The target was a HIT domain-containing protein, a member of the histidine triad family. The site covered by the binder, a nanobody, consisted mainly of loops and neighbouring helices, with exposed hydrophobic side chains among polar ones.

Target sequence: MAYDDQNIFAKILRGELPAIKVYEDDQVLAFMDIMPQADGHTLVIPKTPAVTLLDLPPEAAAYTIQIVQKIAKAMEKALNLEGIVLMQLSGAAAGQTVPHVHFHLIPTNVHQLGRHAVELGDQEKIKELAEKIKAAL

Starting nanobody: EVQLVESGGGVVQPGGSLRLSCAASGSSISFYVMYWYRQAAGIERELIATITGNDLTWYVDSVKGRFTISRDNSENTMYLQMNSLRAEDTGLYYCAAQHLYSRSGDAYWGQGTLVTVSS

Predicted structure:
């Protein structure tokens, strides 16, 4: 699938959409999901334009997973978590919606995924959680 | 599928104010990122303001501090309050919406409302 740079995550990367950021460097951005499946639901995305893990260059994939690990450790400490789901969905058939590769870090049980209705999260709570995660990096 | 209709444009003197509305139908705006663009004669559309479903906002530097984007989900309407208007704000103003979960990523557009700032 060809990469379309008009997707929402590409716009966040260009600064055309705001996001509640928790980590950023030259290659990766991490920010809070605004429709969280659990408190602390965080997204980690490479800045490299790719639709799925299957078309992400190996070097970018290798670096991105290190940042995923860094963020997950910070989340565990900041939120006193006992478990975290890491999920990346490749293709619409797997449930991918935004066609820019992204890794979900969701502090939940795998058997609870998809149980919650898709709803906007509370902005102030999300900002508070983001500050706790950032402080634990 | 959302349909968007802008209103509130008109002629105003420099320093004046206008409030634009973007009424949506067909779908709730709560699941969309909403945008205001403007287009002056002979140039490409410029993104000037953005509001997310949870009311995070962004403004281009040229309007920051003068324009305020807002939304009212109960009225399914987005607004742009424009204060301290300048001649360079003259143009056709479009609202646009992009669904948070749409695979296609396509944006829906209104037809525009004209703002003229004349001295």
């Amino acid at each position: 699938m060809a990469y379309d740079d008009q997707n929402i995550f590409a716009k966040i990367l260009r600064g055309e959409l705001p996001a509640i950021k928790v980590y950023e460097d030259d290659q990766v951005l991490a920010f809070m999901d605004i429709m969280p499946q659990a408190d602390g639901h965080t997204l980690v995305i490479p800045k490299t334009p790719a639709v799925t893990l299957l078309d992400l260059p190996p070097e970018a994939a290798a670096y991105t997973i290190q940042i995923v690990q860094k963020i997950a450790k910070a989340m565990e400490k900041a939120l006193n978590l006992e478990g975290i789901v890491l999920m990346q969905l490749s293709g619409a058939a797997a449930g991918q919606t935004v066609p820019h590769v992204h890794f979900h870090l969701i502090p939940t049980n795998v058997h609870q995924l998809g149980r919650h209705a898709v709803e906007l999260g509370d902005q102030e709570k999300i900002k508070e959680l983001a500050e706790k995660i950032k402080a634990a990096l | 599928e959302v349909q968007l209709v802008e209103s509130g444009g008109g002629v105003v003197q420099p320093g004046g104010s206008l409030r634009l509305s973007c009424a949506a139908s067909g779908s709730s705006i709560s699941f969309y990122v909403m945008y205001w663009y403007r287009q002056a004669a002979g140039i490409e559309r410029e993104l000037i303001a953005t509001i997310t479903g949870n009311d995070l906002t962004w403004y281009v530097d040229s309007v920051k501090g003068r324009f305020t984007i807002s939304r009212d989900n109960s009225e399914n309407t987005m607004y742009l309050q424009m204060n301290s208007l300048r001649a360079e704000d003259t143009g056709l103003y479009y609202c646009a919406a992009q669904h948070l979960y749409s695979r296609s990523g396509d944006a829906y557009w209104g037809q525009g409302t004209l703002v003229t700032v004349s001295s």

All structures and binding changes described here were computational predictions, not experimental observations. Numbering runs sequentially along each chain and follows no antibody scheme.

At the start, the nanobody's CDR1 loop met target Lys11, Leu17 and Met35, CDR2 lay along target Gly15 to Ile20, and CDR3 reached target Ile8, Ile34 and Met35, among others. Each mutation was made on the working design, the best one so far, and compared with it.

## Design 1: G105T

G105T greatly increased predicted affinity and entered the working design. The CDR3 glycine had only grazed target Gln6, whereas threonine hydrogen-bonded to target Asp4 and rested against Asp4, Gln6 and Asn7. Its hydroxyl and methyl groups probably suited this polar edge. Binder Tyr101 also shifted from target Thr97 and Val118 to Phe9 and Asp33, hydrogen-bonding to the latter.

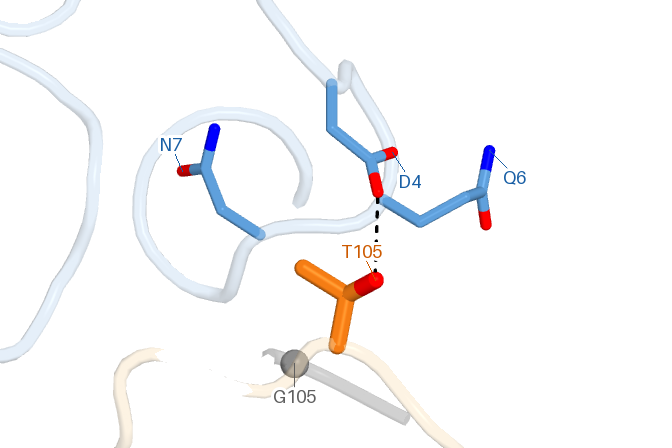
G105T beside target Asp4, Gln6 and Asn7, with the old residue gray, the new one orange and the target blue. Only one of the repeated predictions is pictured each time, with dashes for its possible hydrogen bonds; the discussion ignores those that don't recur across predictions.

## Design 2: G53F

With G53F, predicted affinity decreased sharply, and the mutation was dropped. This CDR2 glycine had lightly brushed target Leu120. Phenylalanine could not be placed reliably, so crowding by its ring was only a possible explanation.

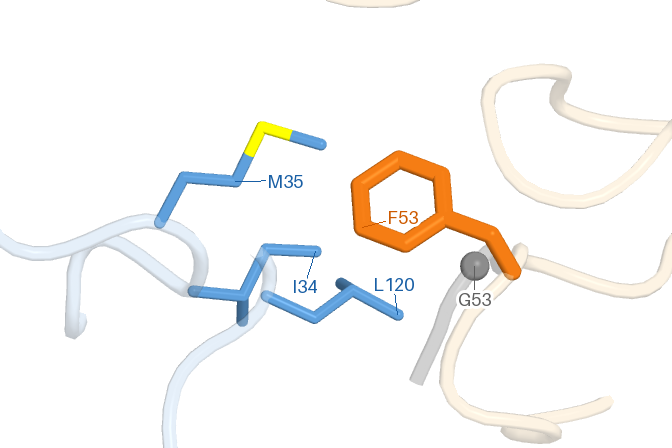
G53F with target Ile34, Met35 and Leu120.

## Design 3: G53P

G53P was superior by the score and was carried forward. Where glycine had offered almost no contact, proline settled against target Ile34 and Leu120, plausibly adding compact hydrophobic surface while stiffening the loop. Binder Asn54 now hydrogen-bonded to target Gln123 through its side chain instead of its backbone, while binder Leu56 left target Ile20 and Gln123.

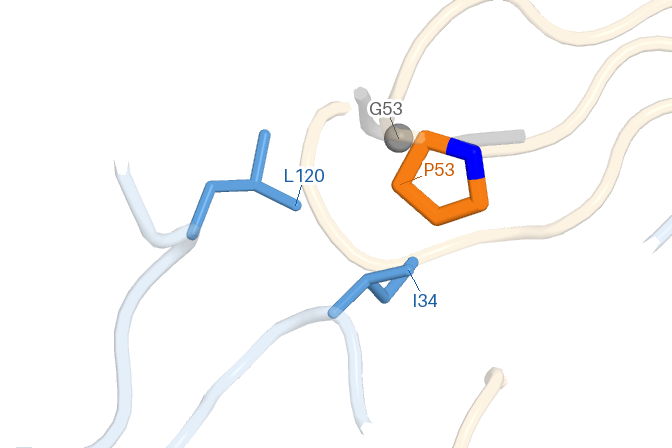
G53P with target Ile34 and Leu120.

## Design 4: L100Y

Predicted affinity increased with L100Y, which joined the working design. The CDR3 leucine had touched target Ile34 and Met35; tyrosine kept Ile34 and exchanged Met35 for Ile8. Its longer, flat side chain seemed suited to bridging the two isoleucines. Binder Phe31 also gained contact with target Glu119.

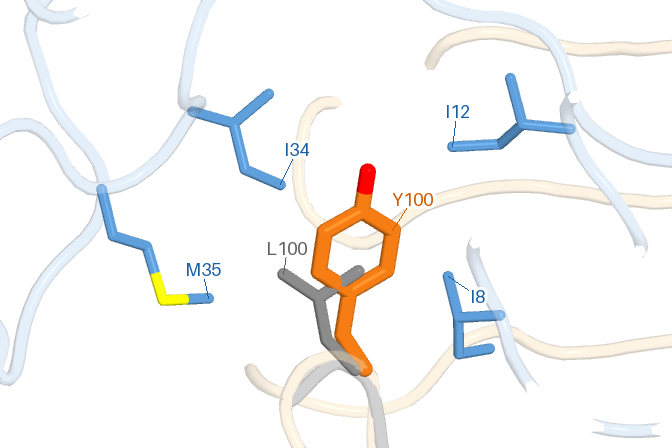
L100Y with target Ile8, Ile12, Ile34 and Met35.

## Design 5: Y100T

Y100T was inferior by the score, so tyrosine stayed. Threonine only skimmed target Ile8 and Val98 and was apparently too short to span Ile8 and Ile34. Neighbouring binder Tyr101 also lost its packing against target Phe9 and Asp33.

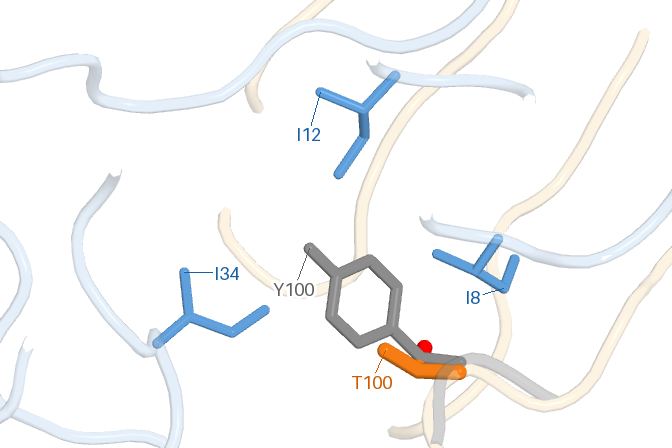
Y100T with target Ile8, Ile12 and Ile34.

## Design 6: Y101F

Y101F left predicted affinity about the same and was not adopted. The CDR3 tyrosine had contacted target Phe9, Asp33 and Met35, with a hydrogen bond to Asp33. Phenylalanine, lacking the hydroxyl, lay against target Ile34 and Met35, which suggested that the bond was dispensable or that hydrophobic contact made up for it.

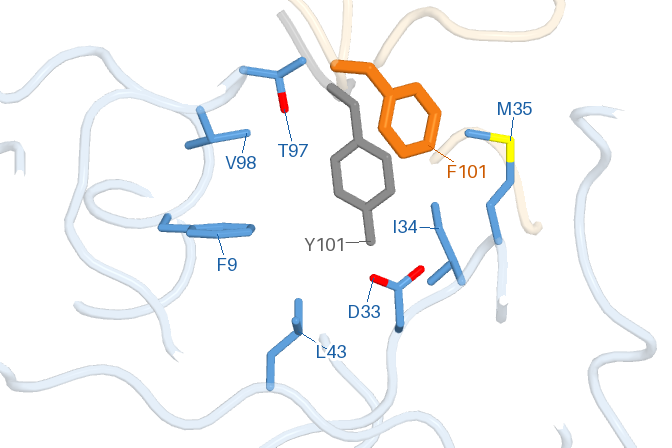
Y101F among target residues including Phe9, Asp33, Ile34 and Met35.

## Design 7: Y101R

By the score, Y101R was level with the working design, which kept tyrosine. Arginine gave up target Phe9 but formed a salt bridge with Asp33, touched Met35 and Thr97, and hydrogen-bonded to the Ala117 backbone. All three side chains tried here reached target Met35, perhaps explaining why such different chemistries fared alike.

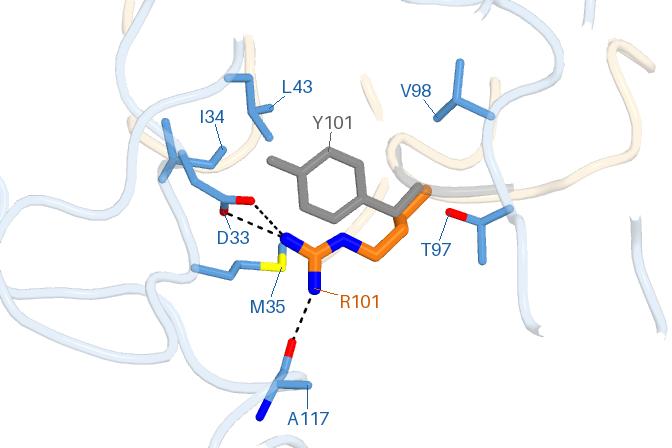
Y101R among target residues including Asp33, Met35, Thr97 and Ala117.

## Design 8: F31Y

F31Y made no clear difference to predicted affinity and was set aside. The CDR1 phenylalanine had covered target Met35, Val118 and Glu119. Tyrosine retained Met35 and Glu119, and its added hydroxyl found no hydrogen-bond partner on the target.

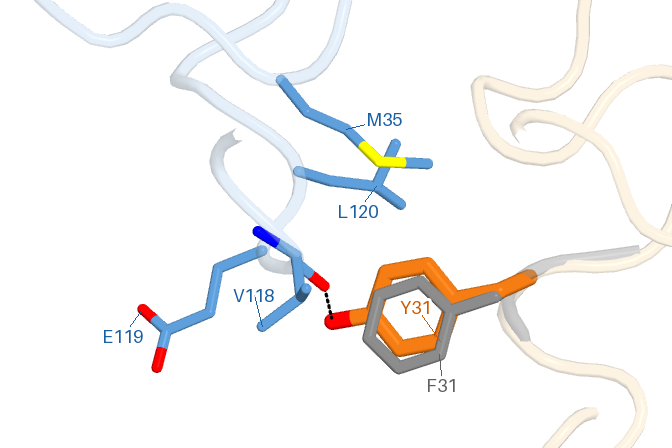
F31Y with target Met35, Val118, Glu119 and Leu120.

## Design 9: F31N

Predicted affinity held steady with F31N, and phenylalanine remained. Asparagine preserved the contact with target Met35 and replaced packing against Val118 and Glu119 with a hydrogen bond to the Val118 backbone. That polar contact may have offset the loss of the ring.

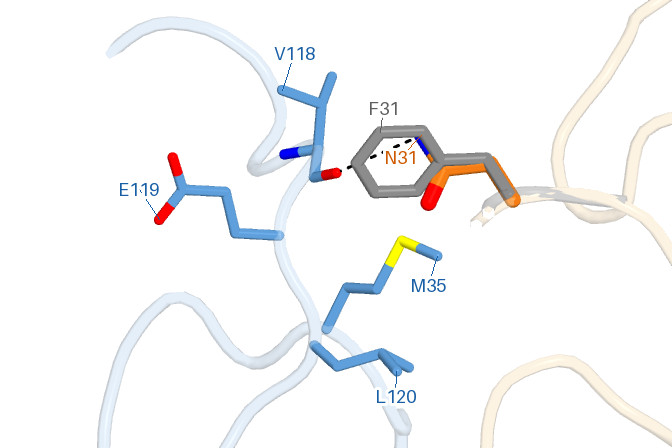
F31N with target Met35, Val118, Glu119 and Leu120.

## Design 10: L56I

L56I was far inferior by the score and was discarded. The CDR2 leucine had rested on target Pro18 and Ala19, whereas isoleucine met Pro18 and Ile20. Packing was also lost between binder Tyr35 and target Lys11, and between binder Trp58 and target Glu16. Isoleucine branches closer to the backbone and may have disturbed the fit, although these modest changes did not fully explain so large a penalty.

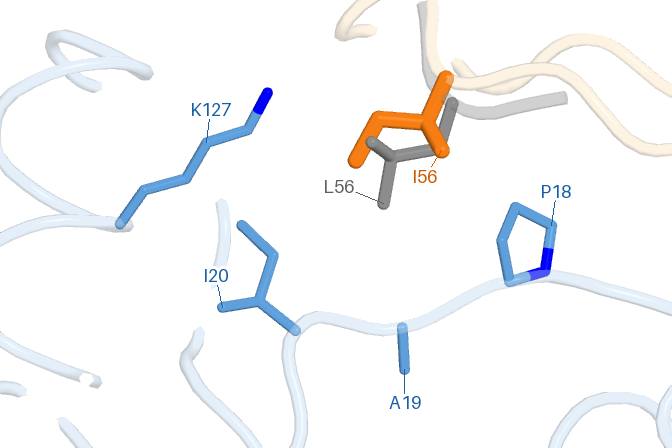
L56I with target Pro18, Ala19, Ile20 and Lys127.

## Design 11: W58R

W58R roughly matched the working design in predicted affinity and was not kept. Like the CDR2 tryptophan, arginine hydrogen-bonded to the backbone of target Gly15 and lay against Glu16, and it also reached Pro18. Both side chains combine a hydrogen-bond donor with ample surface, which probably let one substitute for the other despite some packing lost elsewhere.

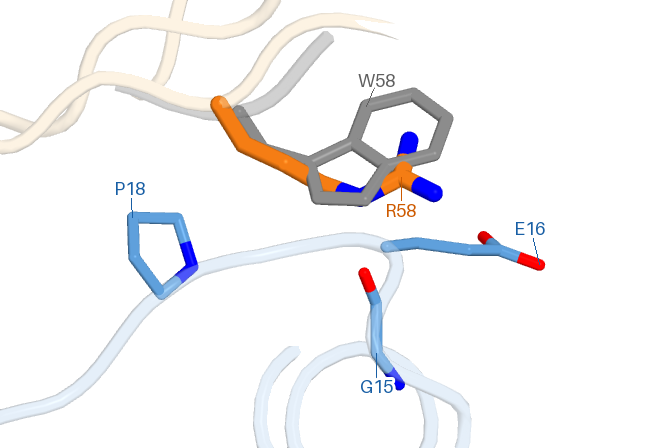
W58R with target Gly15, Glu16 and Pro18.

## Design 12: P53W

A large decrease in predicted affinity followed P53W, so proline stayed. In the working design, proline by now sat against target Ile34 and Met35. Tryptophan reached Ile34 and Leu120, but binder Asn54 lost both its contact with target Ile34 and its hydrogen bond to Gln123. The bulky ring probably made room for itself at its neighbour's expense.

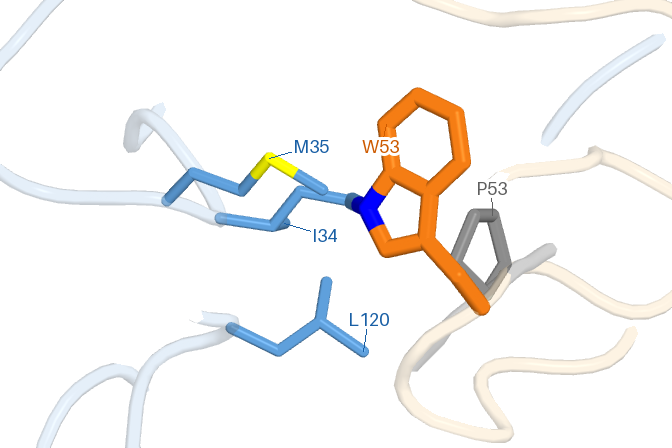
P53W with target Ile34, Met35 and Leu120.

## Design 13: T57I

T57I was essentially neutral by the score and was not adopted. Threonine and isoleucine alike only grazed target Pro18, so this CDR2 side chain seemed to contribute little to the interface.

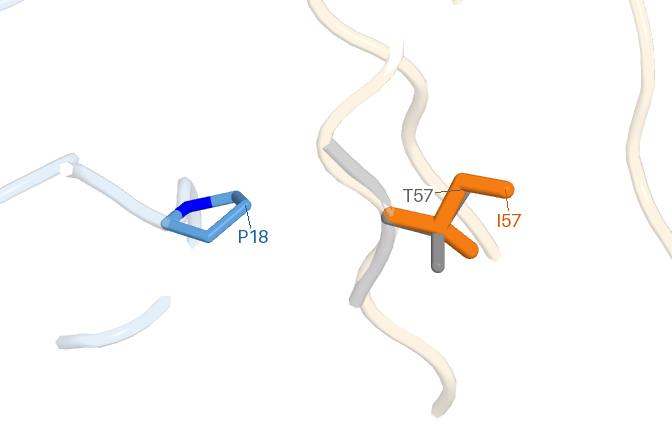
T57I with target Pro18.

## Design 14: Y100I

Y100I decreased predicted affinity, leaving tyrosine in place. Isoleucine held on to target Ile8 but lost Ile34. Hydrophobicity alone thus appeared insufficient: of the four residues tried here, only tyrosine engaged both target isoleucines.

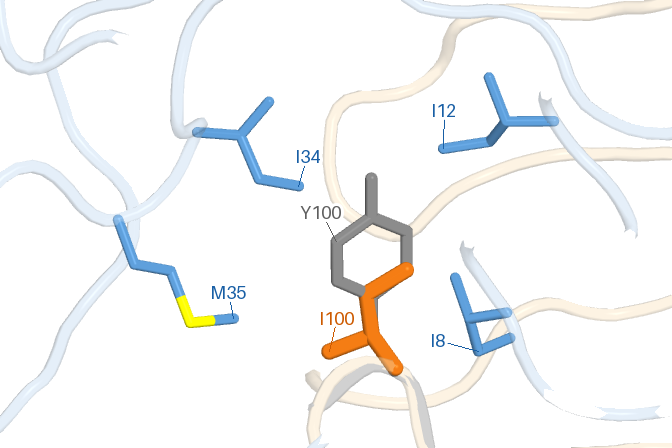
Y100I with target Ile8, Ile12, Ile34 and Met35.

## Design 15: P53K

P53K proved greatly inferior by the score and was rejected. Lysine made only glancing contact with target Ile34, Met35 and Leu120, where proline had nestled against the first two. Binder Phe31 lost target Met35 and Glu119, and binder Val33 lost target Ile8; new contacts from binder Trp58 and Arg103 did not compensate. A long, charged side chain was probably ill suited to this confined hydrophobic spot.

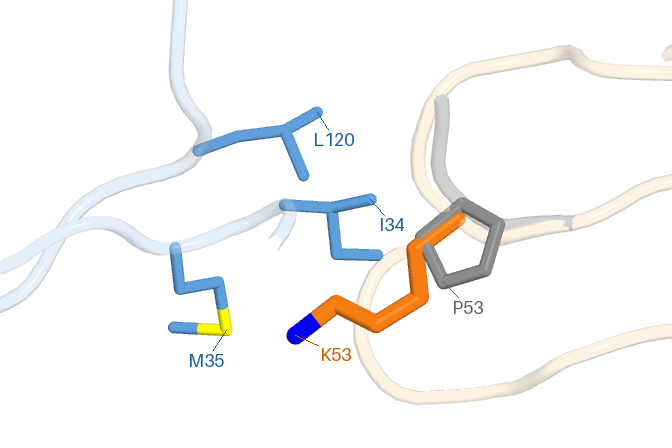
P53K with target Ile34, Met35 and Leu120.

## Design 16: H99F

With H99F, predicted affinity was about unchanged, and histidine was retained. Neither side chain at this CDR3 position did more than brush target Ile8, which likely explained the lack of effect.

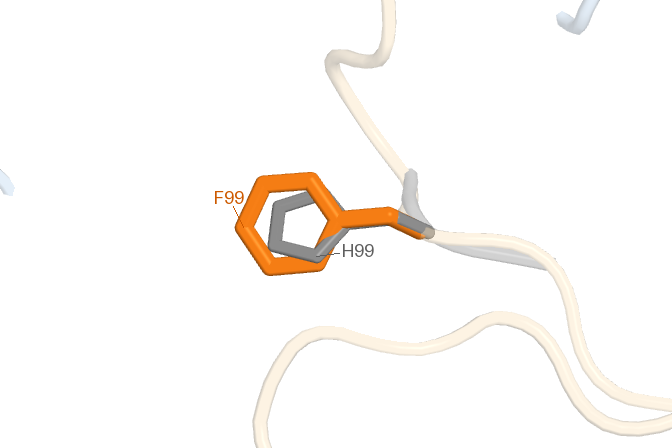
H99F, with no target residue close enough to be drawn.

## What the predictions favored

The best design overall was Design 4, carrying G53P+L100Y+G105T. Its predicted affinity was far above that of the starting nanobody, and its interface was modelled with confidence.

Final nanobody: EVQLVESGGGVVQPGGSLRLSCAASGSSISFYVMYWYRQAAGIERELIATITPNDLTWYVDSVKGRFTISRDNSENTMYLQMNSLRAEDTGLYYCAAQHYYSRSTDAYWGQGTLVTVSS

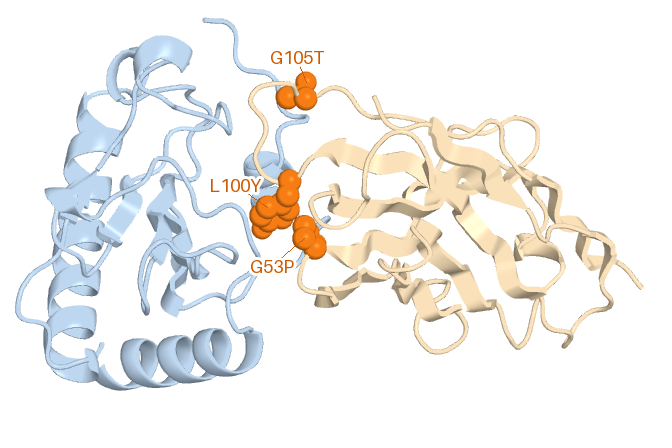
The final complex, with the target pale blue, the binder pale orange and the side chains that differ from the start as orange spheres.

The predictions favored a binder that covered the target's hydrophobic Ile8, Ile34 and Met35 with side chains of fitting shape: a compact proline at binder position 53 and a long aromatic tyrosine at 100. They also favored a small hydrogen-bonding threonine at 105, facing target Asp4, and leucine at 56, against target Pro18 and Ala19.

Binder positions 31 and 101 accepted aromatic or polar residues that kept contact with target Met35, and 58 accepted either of two large donors to the target Gly15 backbone. Binder Tyr35, Thr50, Asn54 and Gln98 supplied further hydrogen bonds but were never varied. By these predictions, the choices to avoid were bulky or long, charged residues at 53, and side chains that branch next to the backbone, such as isoleucine, at 56 and 100.